User: An arginine, with a second one right beside it, marks a helix of the target, a LacI family transcriptional regulator from Salmonella enterica. The binder is a nanobody, numbered sequentially along its chain.

Target: MDLTPTPLDMLVGFSHEKVGQATGEYLLSKGYRRPGLLWTADRRAAQRKQGLCSVLQRHAIHAVPQVDVPLPASLSLGRSGLSQLFDEGTFDVIVCSSDTLAQGAMMEAESRGCASRMI

Starting nanobody: QVQLQESGGGSVQAGGSLRLSCVASGSISSIDGMDWYRQAPGKQRELVAGIDNDGTIHYGDFVKGRFTISRDNAKNTVYLQMDSLKPEDTAVYYCAAEKDIGPFDPFLYWGHGTQVTVSS

Model: Every structure and outcome here is a computed prediction, with nothing measured at the bench. Each mutant is compared with the parent, the best design so far. Swaps are always in the binder, and target residues are labelled as such.

User: The starting design has no reliable pose, so its contacts are unknown. With P103→F and P106→A in CDR3, does it hold the target any differently?

Model: Not really; the prediction is about the same. The pose stays unresolved, and the parent is unchanged.

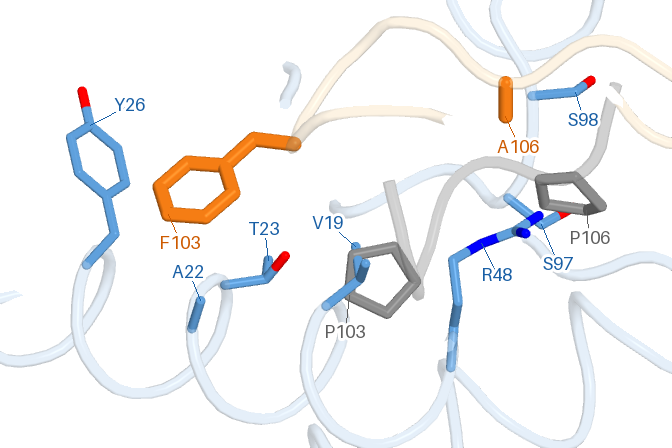
P103→F and P106→A near target V19 and R48, with the old binder overlaid on the new pose, old side chains gray, new ones orange and target residues blue. Dashes in these pictures mark polar contacts in a single prediction; the text follows the consensus of the predictions, so the two can differ.

User: Is binding impaired by G50→V in CDR2 with F104→W in CDR3?

Model: Yes, it is predicted to be. Both swaps add bulk, but without a trustworthy pose, no contact explains the loss.

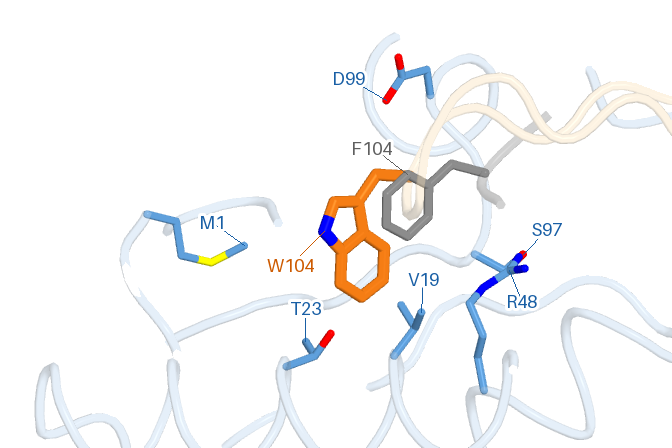
F104→W with target V19, R48 and D99.

User: How does D32→E in CDR1 with F104→I fare?

Model: Worse in the prediction, again with no dependable pose to show why.

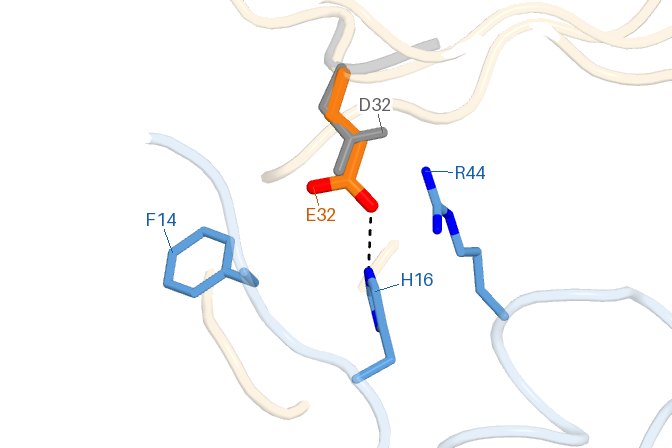
D32→E with target F14, H16 and R44, the old binder overlaid on the new pose.

User: Does H58→F alone, in CDR2, change the hold?

Model: Yes, it is predicted to hold better, and this becomes the parent. A credible pose emerges, with F58 against target R43 and A46. The nonpolar ring probably suits the alanine methyl and the arginine's hydrocarbon stem better than histidine does.

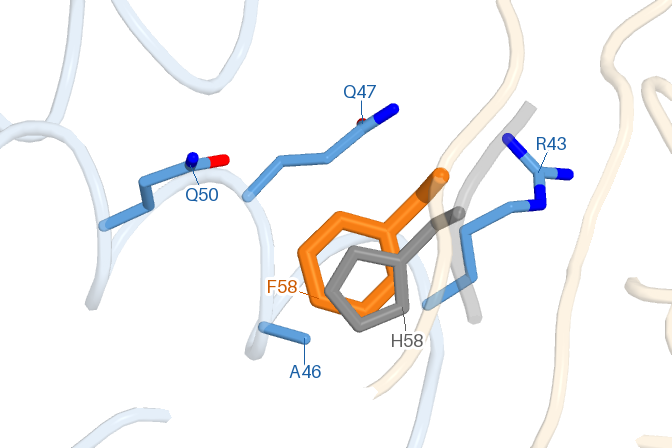
H58→F with target R43, A46, Q47 and Q50.

User: Binder G50 now grazes target R43, and F104 rests against target D2, V19 and R48. Do G50→W and F104→W impair binding?

Model: Yes, severely in the prediction, and the pose becomes uncertain again. Either tryptophan might crowd the interface.

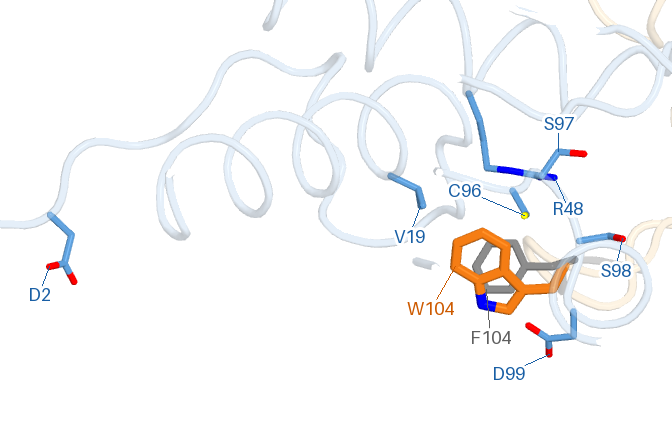
F104→W with target D2, V19 and R48.

User: Binder T56 brushes target Q47, while P103 has no lasting contact. How does T56→V with P103→F compare?

Model: It is predicted to fare better, and both swaps are kept. V56 still brushes target Q47, and F103 just reaches target R44. Such light contacts do little to explain the gain.

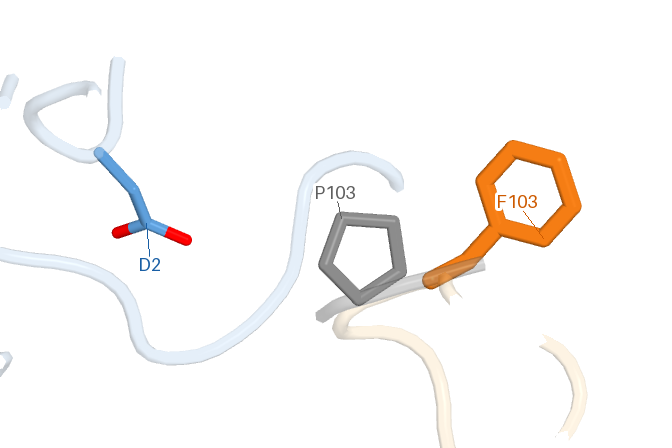
P103→F with target D2.

User: In CDR3, F107 makes no regular contact and L108 leans on target L71. Do F107→D and L108→H alter the hold?

Model: Yes, the modelled hold improves, making this the parent. Yet D107 finds no partner, H108 only skims target D42 and L71, and binder D100 loses its salt bridge to target R44. The contacts don't account for this result.

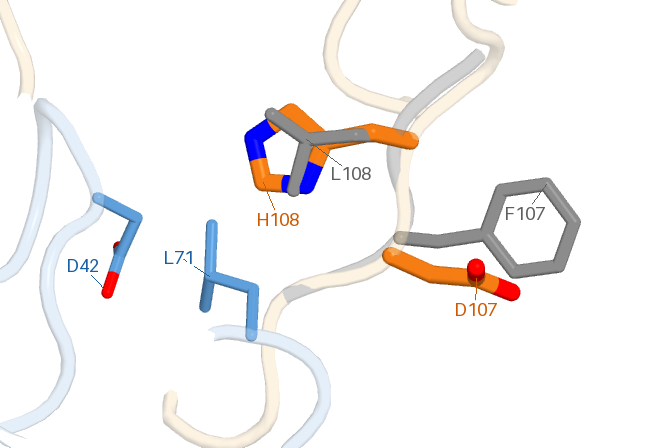
F107→D and L108→H with target D42 and L71.

User: That leaves binder D100 without a steady partner. Is binding impaired by D100→V?

Model: No, predicted binding is preserved. V100 meets target L8, and binder D32 gains a backbone hydrogen bond with target R43, but with no net advantage the parent stays.

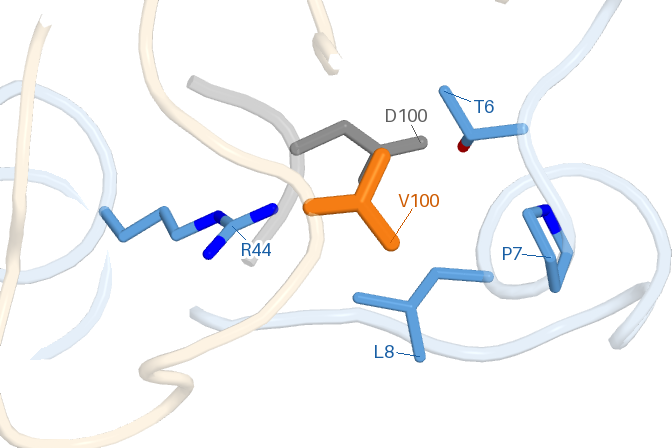
D100→V with target L8 and R44.

User: Binder G50 lightly touches target R43, as G102 does target R44. How does G50→T with G102→E fare?

Model: Far worse in the prediction, with no reliable pose. Either glycine may provide room or backbone flexibility that a side chain takes away.

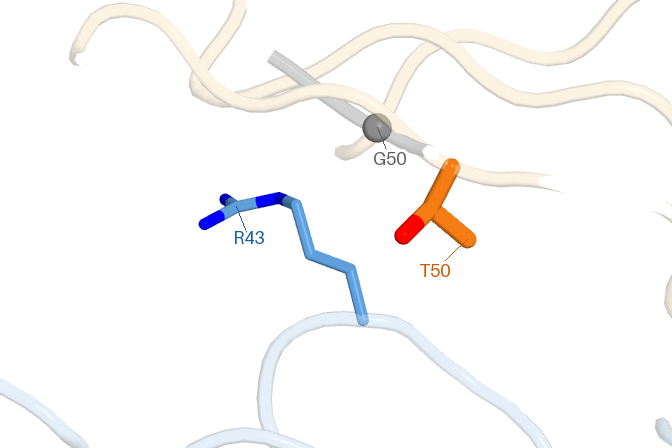
G50→T with target R43.

User: Binder P106 sits against target D42, and D100 is still unpartnered. Does pairing D100→V with P106→S change the hold?

Model: Yes, it is expected to hold better, and both carry forward. V100 lies against target R44, which also hydrogen-bonds with S106 and, through a backbone bond, with F103. Binder F103 gains target V19 and H108 settles against target L71, though binder D105 loses its hydrogen bonds to target S98, D99 and T100. Since D100→V alone is neutral, the serine or the combination probably helps, perhaps by letting CDR3 close around the arginine.

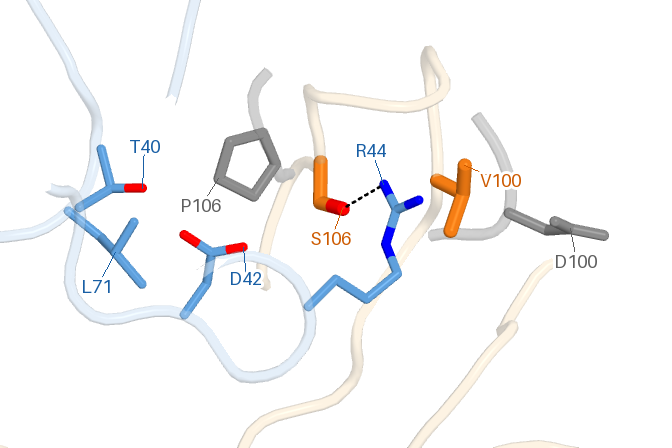
D100→V and P106→S with target D42, R44 and L71.

User: Binder V56 grazes target Q47, while E98 in CDR3 forms salt bridges with target R43 and R44, close to the like-charged target D42. Do V56→H and E98→W impair binding?

Model: Yes, the predicted loss is large. H56 makes a backbone hydrogen bond with target R43 and W98 rests against it, but the salt bridges vanish. So do binder S106's bond to target R44, F103's contact with target V19 and Y37's with target L71. Losing the acid between the arginines is a likely cause, though not isolated here.

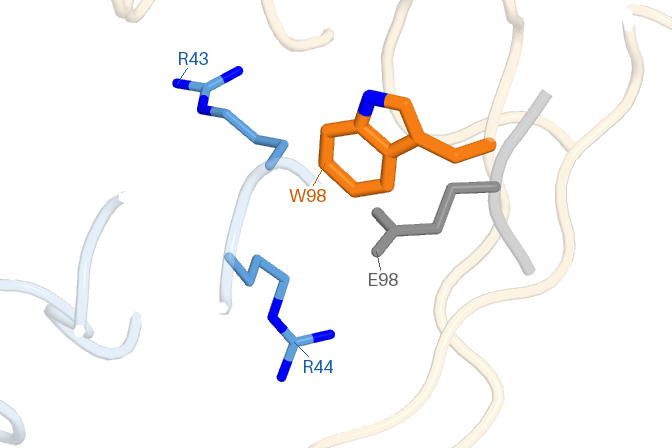
E98→W with target R43 and R44.

User: Binder V100 contacts target R44, and F103 covers target H16 and V19 while sharing a backbone hydrogen bond with that arginine. How do the reversions V100→D and F103→P fare?

Model: Worse, as modelled. D100 adds a salt bridge to target R44 and P103 keeps the backbone bond, but the contacts with target H16 and V19 disappear. The added charge pair apparently cannot make up for the missing ring.

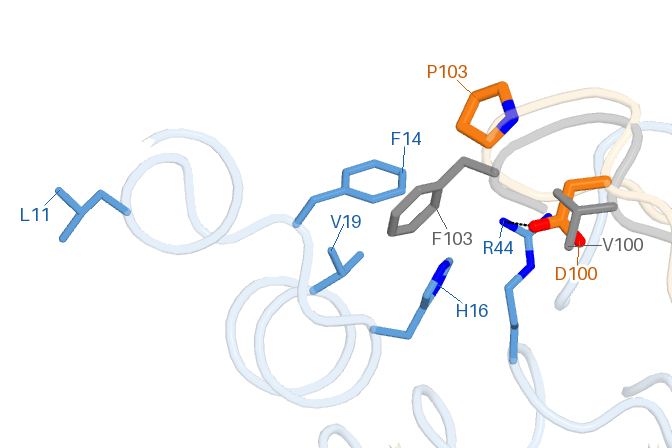
V100→D and F103→P with target H16, V19 and R44.

User: Binder D35 in CDR1 lies against target R43 in a salt bridge, and F104 rests on target R48. With D35→E and F104→E, is the hold different?

Model: Yes, it is predicted to be far weaker. E35 keeps the salt bridge. E104 hydrogen-bonds to the backbone of target D99, beside S98, but brings two negative charges together. Binder F103 picks up target R48, while F58 loses target R43 and W110 loses target L71. Charge repulsion and the longer acid at 35 could each contribute.

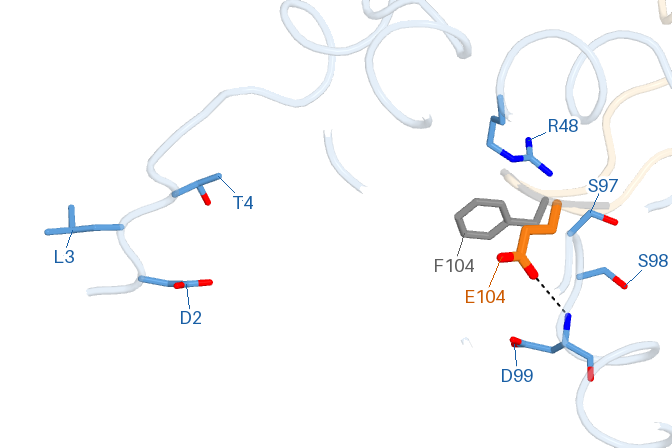
F104→E with target R48, S98 and D99.

User: Starting from those same contacts, do D35→L and F104→Y impair binding?

Model: Yes, in the prediction. Y104 still meets target R48, and L35 touches target R43 without a salt bridge. Binder D52 pairs with that arginine instead, while F58 shifts from it to target Q50 and Y37 moves from target L71 to A41. This suggests the aspartate helps seat the arginine, though the tyrosine may share the blame.

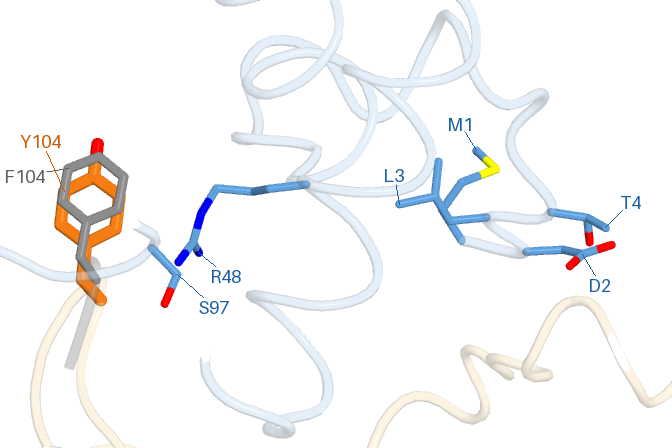
F104→Y with target R48 and S97.

User: Binder E98 bridges both target arginines, and F104 lies on target R48. How does E98→D with F104→P compare?

Model: It is predicted to fare far worse, in a different pose. D98 pairs only with target R44 and remains near target D42, while P104 lands on target I119. The shorter acid may not span both arginines, and proline may bend the loop.

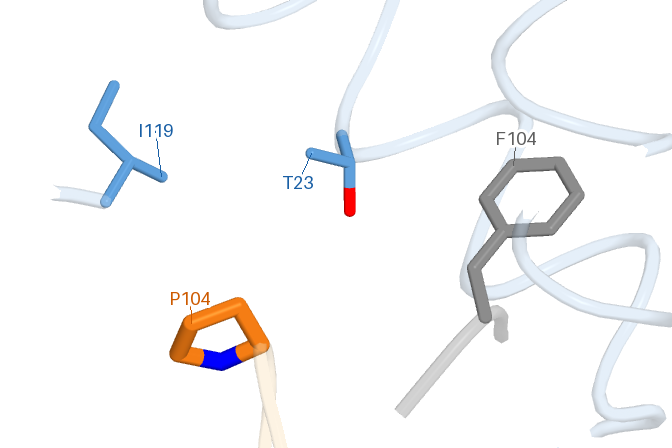
F104→P with target T23 and I119, the old binder overlaid on the new pose.

User: Binder G102 and F103 share backbone hydrogen bonds with target R44, and F103 covers target H16 and V19. Do G102→I and F103→W change the hold?

Model: Yes, the computed hold weakens. W103 keeps the old contacts and adds target L11 and R48, but I102 loses touch, binder S106 loses its bond to target R44, and F104 leaves target R48. The extra bulk may distort the loop around the arginine.

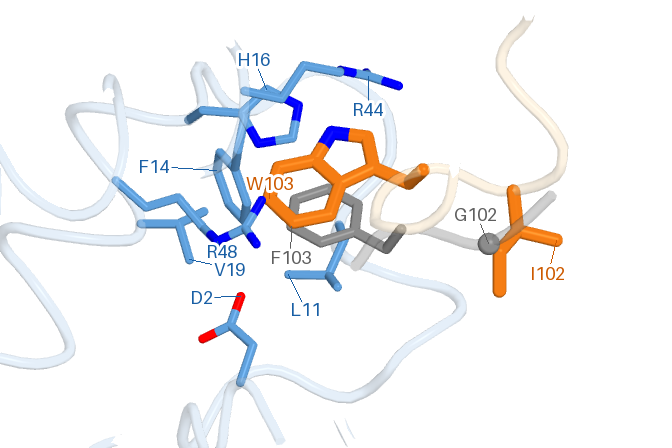
G102→I and F103→W with target L11, H16, V19, R44 and R48.

User: Binder D35 pairs with target R43, which I51 in CDR2 only brushes. Do D35→P and I51→V impair binding?

Model: Yes, predicted binding falls sharply. V51 still brushes the arginine, but P35 makes no lasting contact. Binder D52 takes up a salt bridge with target R43 and H108 meets target D42, evidently without compensating. Proline removes the charge and may also disturb the binder's strand.

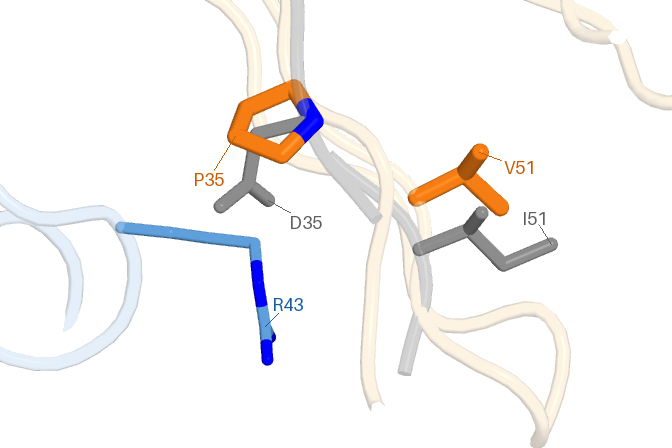
D35→P and I51→V with target R43.

User: Binder V100 rests on target R44, and F104 on target R48. How does V100→T with F104→H fare?

Model: Worse in the prediction. Both keep those contacts, T100 adds a hydrogen bond to target R44, and H104 reaches target S98 and hydrogen-bonds to target D99. However, binder G102 loses its backbone bond to target R44, and F103 leaves target H16 and V19. The new polar contacts seem to draw the loop out of position.

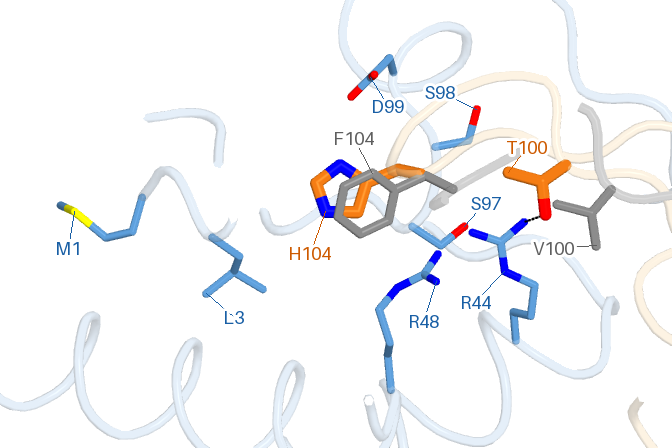
V100→T and F104→H with target R44, R48, S98 and D99.

User: Which design comes out best overall?

Model: The parent carrying T56→V, H58→F, D100→V, P103→F, P106→S, F107→D and L108→H. It is predicted to be far better than the start, with moderate confidence in its interface.

Final nanobody: QVQLQESGGGSVQAGGSLRLSCVASGSISSIDGMDWYRQAPGKQRELVAGIDNDGVIFYGDFVKGRFTISRDNAKNTVYLQMDSLKPEDTAVYYCAAEKVIGFFDSDHYWGHGTQVTVSS

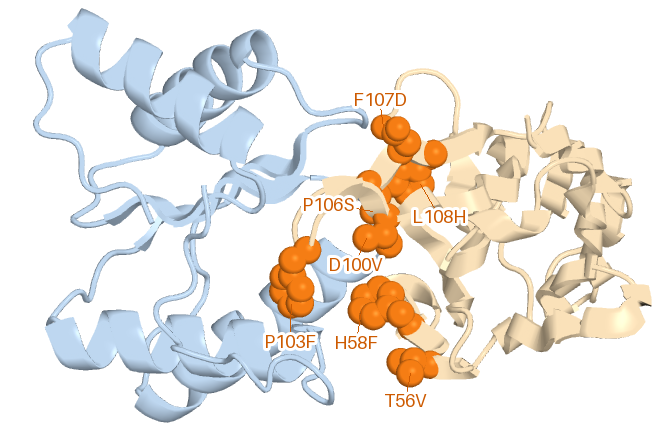
The whole final complex, with the target pale blue, the binder pale orange and side chains that differ from the start as orange spheres.

User: What does this target want from a binder?

Model: The predictions favor a binder built around target R43 and R44, supplying both opposite charge and nonpolar cover. Binder D35 pairs with target R43, and E98 reaches both arginines. Binder L47 and F58 cover target R43, with F58 extending to target A46 and Q47; that phenylalanine is the only gain traced to a single swap. Target R44 is held by binder V100, the small polar S106 and backbone bonds involving G102 and F103.

Around that core, aromatic rings are favored: binder F103 on target H16 and V19, F104 on target R48, and Y37, H108 and W110 on target L71.

The predictions argue against adding side chains at binder G50 or G102, changing the length or charge of D35 or E98, replacing F104, or putting an acid near target D99. Those warnings all come from paired swaps, so individual blame is uncertain. Extra hydrogen bonds or salt bridges are not favored when they cost the existing fit around the arginines and aromatic rings.